# Redesigning a nanobody against the LexA repressor

The target is the LexA repressor from *Thermosipho africanus*.

Target sequence: MKELTNRQKMVLDFITSYIQQNGYSPSIRDIAKHFKLTPRGAHIHVLALEKKGYITRNPKNSRSISLVKRPETVSIPVKGKISAGQGIEMFELVDEEIEIPVRMINGYGNYFALRVEGTSMIEAHIIDGDYVILKKQYRIPNGQIAAVVFDNKVTLKRFYHKNDKVELVPENSSMSPIICDAKDVKVIGKLVGVIRIY

Starting nanobody (numbered sequentially, not by an antibody scheme): EVQLVESGGGLVQPGGSLRLSCTASGMTSSNYLMGWYRQAPGNQRELAATIDSYGQTEYADSVKGRFTISRDKNTVYLQMNSLKPEDTAVYYCHLEVWVSIFTDREYWGQGTQVTVSS

A model of the two together, with the target as the first chain:
């Protein structure tokens, strides 16, 4: 992606704001009027933005400028707070989001975060207070870390599934694996990343 | 709201083939698990095959290599080859749809009879 000049950035910012306010793109004349340019002068800036990959347009339509979004981050919901007592029904609905780097997301799907409480994964370097980034998947490859509901609690474990049995293995040598019926375990997501804020 | 429409069962000789299909209508989420469970007389309902919205499959050991599950949009197919008498069962389409982080909804088809008899 080529860098913008200060003037080109101002034109891009105007286009962005105009679309947000009006629900349609500015014409070349709207841009020219705003910046006190000739139509030719405004057109040169629009061509530069298009050539540099910041916009697309259809030359047959005077209001066809579309922004090429190239986000460095993406917002995902934070859903993980466990109140004292029961598992799922004790989760607070949290109206919180975090921004994570786009490179942490490997393809399409539903992603979300939970706050870690407890020590069952300390030997995988996941500690109390971490944000764990999860992808909703019904099928978790054996040996992967998953967030699961078991015994009315949300927990992180290494996940192993064979036939009608599941083994939930903590990454904490002071804790024991749990072997249970697959029908008693609900997988809510596969771990794809960890964020720690001090 | 969500409706499962099954087809493809019937009577077949040992070594024969059948193809089951199940179409899910009214789904509101693109994140799901869909497949087939089967129930022979006197037995509990058991997994035969599943496929998720990412294309990942799972098979019961008893059908591996003989059954193939696939999907096309909201329809799931179970190709059953080299059928044996022990495959005789009612086959139920099963759908699990992600509603929210802690809530899935589960749907079952009406069941279709597969009979393998010489």
């Amino acid at each position: 992606m080529k860098e913008l000049t200060n003037r080109q950035k101002m034109v891009l910012d105007f286009i962005t704001s105009y679309i947000q306010q009006n629900g349609y793109s500015p014409s070349i004349r709207d841009i020219a009027k705003h910046f006190k340019l000739t139509p030719r002068g405004a057109h040169i800036h629009v061509l530069a933005l298009e050539k540099k990959g910041y916009i697309t347009r259809n030359p047959k339509n005077s209001r066809s400028i579309s922004l090429v979004k190239r986000p460095e981050t993406v917002s995902i919901p934070v859903k993980g707070k466990i109140s004292a007592g029961q598992g799922i029904e004790m989760f607070e609905l949290v109206d919180e989001e975090i921004e994570i780097p786009v490179r942490m997301i490997n393809g399409y799907g539903n992603y979300f975060a939970l706050r870690v409480e407890g020590t069952s994964m300390i030997e995988a370097h996941i500690i109390d207070g971490d944000y764990v980034i999860l992808k909703k998947q019904y099928r978790i490859p054996n040996g992967q870390i998953a967030a699961v509901v078991f015994d009315n609690k949300v927990t992180l474990k290494r996940f192993y599934h064979k036939n009608d049995k599941v083994e939930l293995v903590p990454e904490n040598s002071s804790m024991s694996p749990i072997i249970c019926d697959a029908k008693d375990v609900k997988v809510i997501g596969k771990l794809v990343g960890v964020i720690r804020i001090y | 709201e969500v409706q499962l429409v099954e087809s493809g069962g019937g009577l077949v000789q040992p070594g024969g083939s059948l193809r089951l299909s199940c179409t899910a209508s009214g789904m509101t989420s693109s994140n799901y698990l869909m497949g087939w469970y089967r129930q022979a007389p006197g037995n509990q309902r058991e997994l035969a095959a599943t496929i998720d919205s990412y294309g990942q499959t799972e098979y019961a050991d008893s059908v591996k290599g003989r059954f193939t599950i696939s999907r096309d949009k909201n329809t799931v197919y179970l190709q059953m080859n080299s059928l044996k008498p022990e495959d005789t069962a009612v086959y139920y389409c099963h759908l699990e749809v992600w509603v929210s982080i802690f809530t899935d909804r589960e749907y079952w088809g009406q069941g279709t009879q597969v009979t393998v008899s010489s």

All structures and binding outcomes here are predictions from modelled interfaces, not measurements.

## CDR1, CDR3 and their neighbors

Trial 1 combined N31T and I101E. The binder's N31 had hydrogen-bonded to target N110 and the K136 backbone, while I101 lay against target K79, F112 and I188. The variant was predicted to bind far less strongly than the parent sequence. No reliable pose emerged. A charge beside greasy F112 and I188 could be costly, as could shortening N31, but the pairing left the cause open.

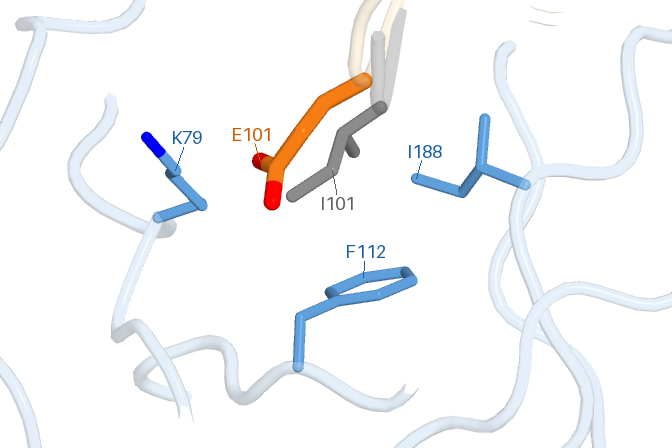
I101E on the parent's pose near K79, F112 and I188, with the old side chain gray, the new one orange and target residues blue. In every panel, a dashed line is a polar contact in that particular model; a bond that most other predictions lack is treated as absent in the text.

Trial 2 paired D52N with W98M. D52 had only grazed target R139, whereas W98 rested on target N110 and K136 and hydrogen-bonded to Y138 through its backbone. Per the model, the pair probably lowered affinity sharply. The binder could not be placed with confidence. Losing the broad tryptophan ring is a plausible cause, though D52N also removed a negative charge near an arginine.

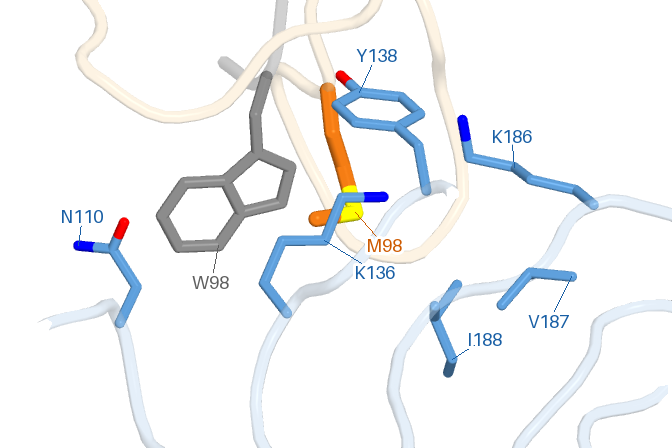
W98M on the parent's pose, near target N110, K136 and Y138.

## CDR2 and the target's K135–Q137 stretch

Trial 3 made the single change Y54V. The tyrosine had nestled against target Y108, K135 and Q137, with a hydrogen bond to the K136 backbone. The predicted effect on binding was strongly negative. The model found no convincing pose, perhaps because valine has neither the reach nor the flat face of tyrosine.

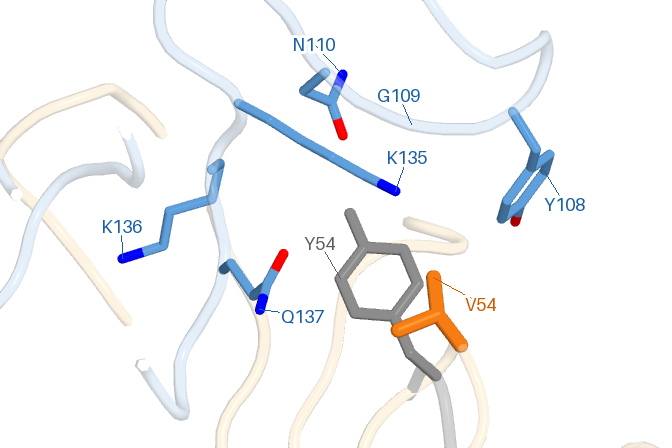
Y54V with target Y108, K135, K136 and Q137.

Trial 4 changed the same tyrosine with Y54M and added D104E. The binder's D104 had formed salt bridges with target K136 and K186 and a hydrogen bond with Y138. This was likely a far poorer binder than the parent sequence. Its placement was uncertain. Methionine lacks a ring and glutamate extends the charge farther out, so either could have upset the fit.

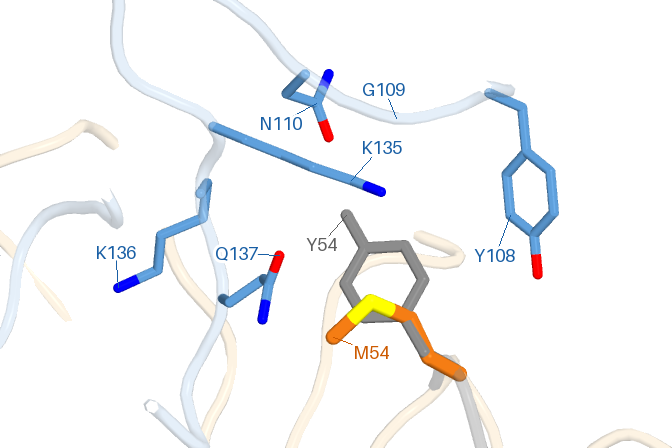
Y54M on the parent's pose, beside target Y108 and K135–Q137.

Trial 5 tried Y54S alone, at the same site along target K135–Q137. My read of the prediction: probably a loss in affinity. Again there was no dependable pose. Serine keeps a hydroxyl, but on a much shorter side chain, suggesting that tyrosine's size and shape mattered.

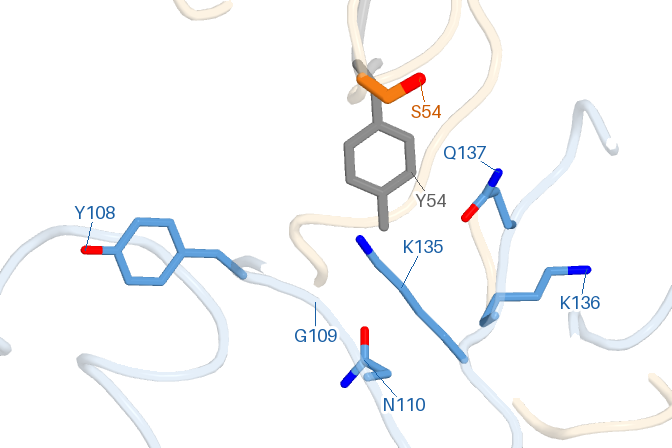
Y54S with target Y108 and K135–Q137.

## Acidic and aromatic contacts in CDR2 and CDR3

Trial 6 introduced E58D, shortening a glutamate that leaned on target R139 and formed a salt bridge with it. The short version from the model: likely no change. D58 kept the salt bridge but lost the packing. Elsewhere, the binder's F102 left target I88, and its D104 lost the bridge to K136. Either acid apparently served, and the parent sequence stayed.

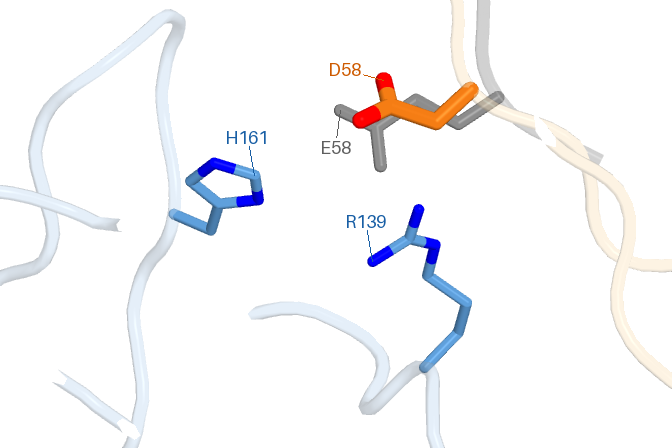
E58D near target R139 and H161.

Trial 7 was F102Y. The phenylalanine had occupied a hydrophobic patch of target I88, F91, V149, V154 and I188. In the model, the variant seemed to bind about as strongly as the parent sequence. Y102 kept target V154 and I188, met M90 and E92, and made a backbone hydrogen bond to K186. The patch seemed to accept either ring, and the change was not kept.

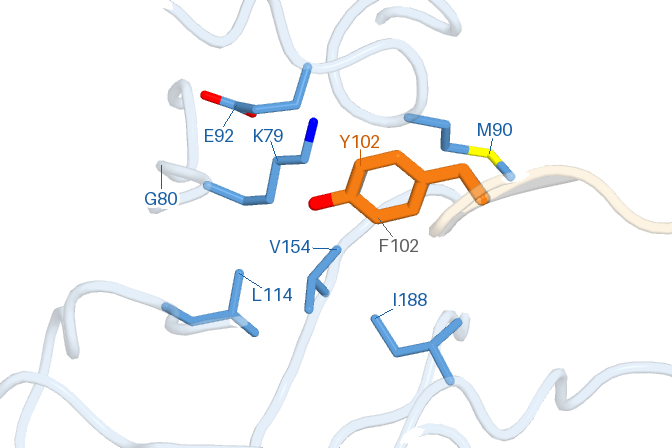
F102Y among target M90, E92, V154 and I188.

## Around the target's Y138

Trial 8 made E96I, replacing a CDR3 glutamate that sat against target Y138. Per the model, this probably boosted affinity, and it joined the parent sequence. I96 touched the same tyrosine, so the contacts alone did not explain the gain. An acid may have been a poor partner for that aromatic ring. The gain came even though the binder's D104 lost its salt bridge to target K136.

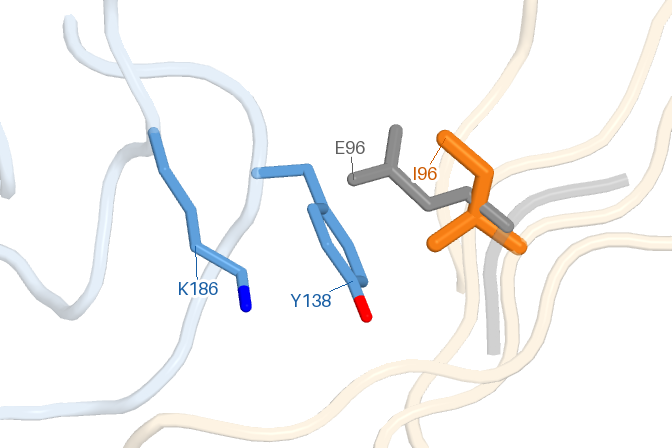
E96I with target Y138 and K186.

Trial 9 tested Y32H, at a CDR1 position that only brushed target Y138. The computed effect on binding was neutral. Histidine made equally little contact, which probably explains the indifference. The parent sequence kept its tyrosine.

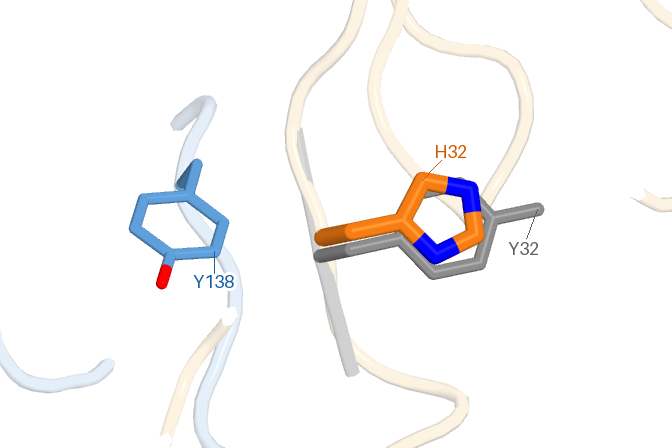
Y32H beside target Y138.

## Across the three loops

Trial 10 combined Q56D and F102V. Q56 had lain along target R139 and hydrogen-bonded to its backbone. F102, in the current parent sequence, touched target V149, V154 and I188. The prediction was a likely poorer binder. D56 retained a hydrogen bond to R139 but no longer packed there, while V102 touched M90 and V149 and missed V154 and I188. Both side chains had shrunk, and either might have covered too little surface.

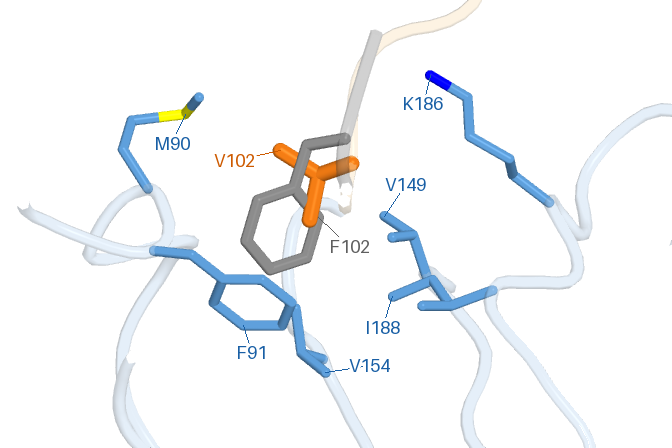
F102V with target M90, V149, V154 and I188.

Trial 11 joined Y54I with D104I. Y54 had been touching target G109, K135 and Q137, and D104 had a hydrogen bond to target Y138 and a salt bridge to K186. My read of the model: probably a large loss in affinity. No trustworthy pose resulted. This matched the earlier Y54 replacements, although stripping D104 of its polar contacts may have contributed.

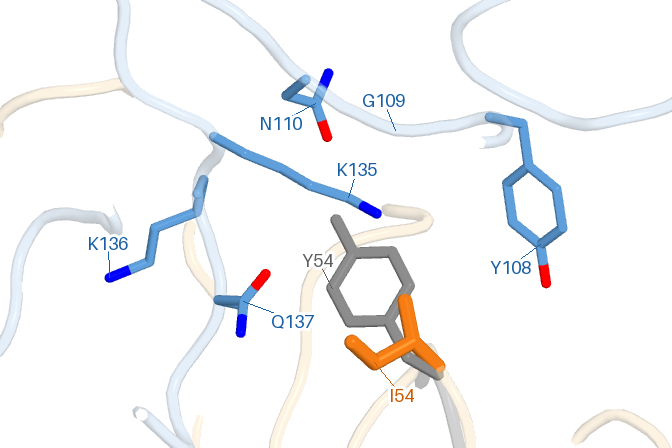
Y54I on the parent's pose, near target G109 and K135–Q137.

Trial 12 paired L33V with S53A. L33 had pressed against target Y138 and R139, while S53 had no consistent partner. The short version: likely much worse binding. The model could not settle on a pose. Valine may have been too short to fill the leucine's place, but an effect of S53A on the shape of CDR2 could not be excluded.

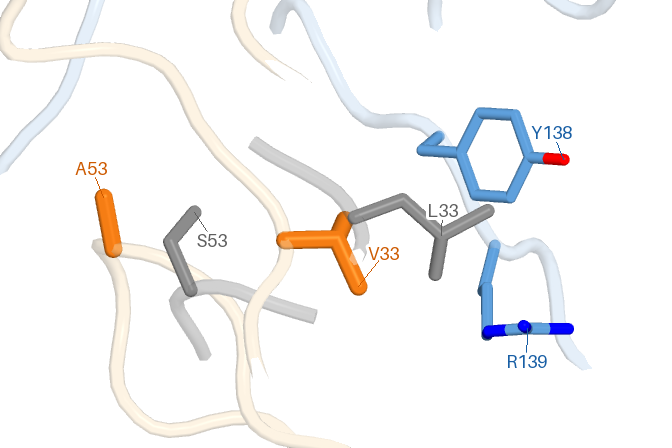
L33V and S53A with target Y138 and R139.

Trial 13 combined Y54E, at the tyrosine along target K135–Q137, with F102V, at the ring on target V149, V154 and I188. The variant was predicted to bind far less strongly than the parent sequence. E54 formed a salt bridge with target K135 but lost the hydrogen bond to the K136 backbone. V102 shifted to target I88 and E92. The new charge pair apparently could not make up for removing both rings.

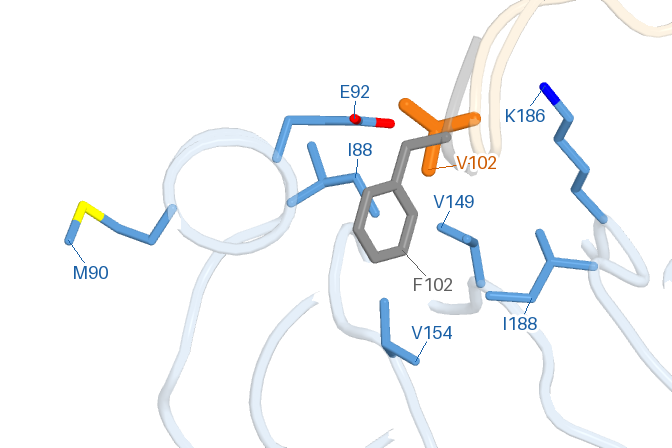
F102V with target I88, E92, V149, V154 and I188.

## The target's R139 and its surroundings

Trial 14 brought together Y32H and E58F. Y32 had scarcely reached target Y138, and E58 held the salt bridge to target R139. Per the model, the pair probably raised affinity, and both changes were carried forward.

F58 gave up the salt bridge but lay against target R139, H161, K162 and N163. The binder's framework residue D61 also reached target N163, although its E46 came near the like-charged target D164. Since Y32H alone had been neutral on the same parent sequence, E58F was the likelier source of the gain, perhaps because a ring can lie along the arginine and cover the neighboring surface too.

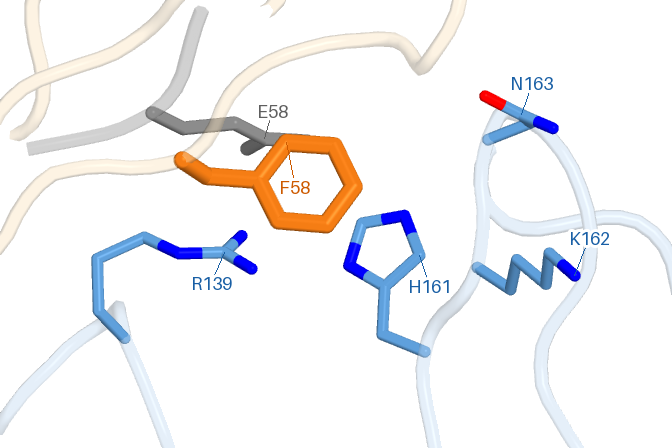
E58F with target R139, H161, K162 and N163.

Trial 15 made T50Q and I96R. T50 was by now in only faint contact with target R139, and I96 rested on target Y138. The predicted effect on binding was positive, so both entered the parent sequence.

Q50 hydrogen-bonded to target R139, and R96 stayed against Y138. The binder's S30 gained a hydrogen bond to target N22, its Q56 reached target P141, and its E46 was no longer close to target D164. Glutamine's extra length may have helped, as may arginine's liking for aromatic rings, but neither change was tested alone.

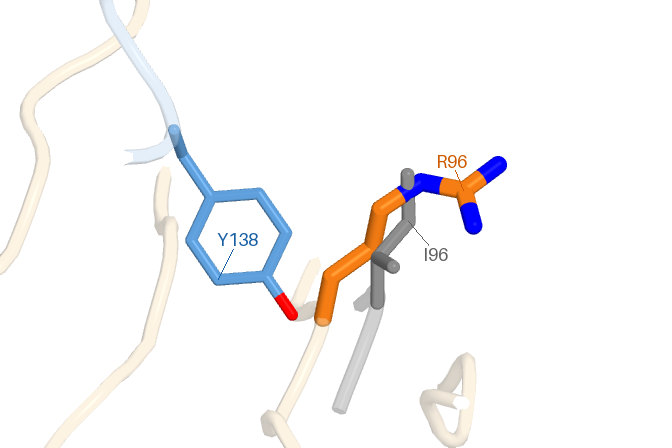
I96R beside target Y138.

## CDR1 and the target's N110

Trial 16 introduced N31V, replacing the asparagine that hydrogen-bonded to target N110 and the K136 backbone. The model made this a likely far poorer binder than the parent sequence. V31 touched target N110, K136 and Y138, but its side chain could form no hydrogen bonds, and the binder's L33 and D52 lost contacts with target R139. Together with the N31T pairing, this suggested a need for the asparagine's amide.

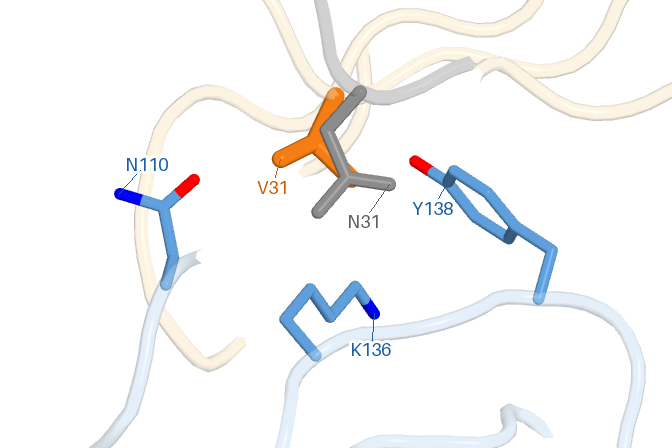
N31V with target N110, K136 and Y138.

## The interface as a whole

The best design came from trial 15, differing from the start by Y32H, T50Q, E58F and E96R. It had a confidently modelled interface and was predicted to bind far better than the starting nanobody.

Final sequence: EVQLVESGGGLVQPGGSLRLSCTASGMTSSNHLMGWYRQAPGNQRELAAQIDSYGQTFYADSVKGRFTISRDKNTVYLQMNSLKPEDTAVYYCHLRVWVSIFTDREYWGQGTQVTVSS

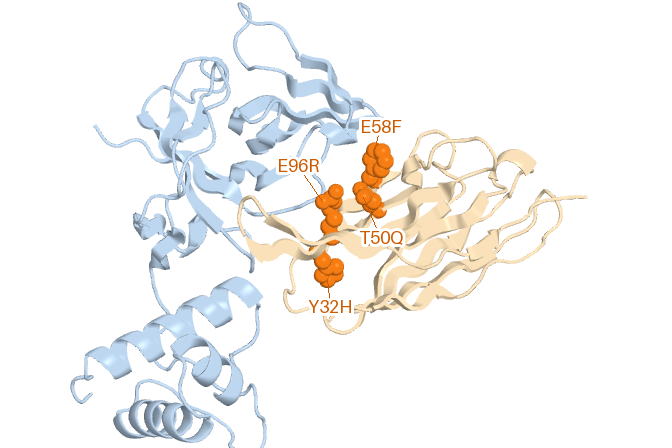
The final complex, with the target pale blue, the binder pale orange and the changed side chains as orange spheres.

The predictions favor a binder built around the target's K135–R139 stretch. The clearest preferences are the binder's Y54, whose ring lies on target K135 and Q137, and its N31, which hydrogen-bonds to target N110 and K136. Near target R139, they favor an aromatic at binder position 58 that extends toward H161 and N163, and glutamine at 50 fits well in the model. Against target Y138, they favor a nonacidic residue at binder position 96, such as isoleucine or arginine.

On the hydrophobic patch around target V154 and I188, either phenylalanine or tyrosine suits binder position 102. The binder's L33, W98, I101 and D104 look worth keeping, though each was changed only alongside another residue, while position 32 appears tolerant.

The predictions argue against replacing the binder's Y54 with a nonaromatic residue or trading N31's hydrogen bonds for a hydrophobic contact. They also caution against assuming that this target's lysines and arginines call for acids, since the improvements included removing two glutamates, one of them from a salt bridge.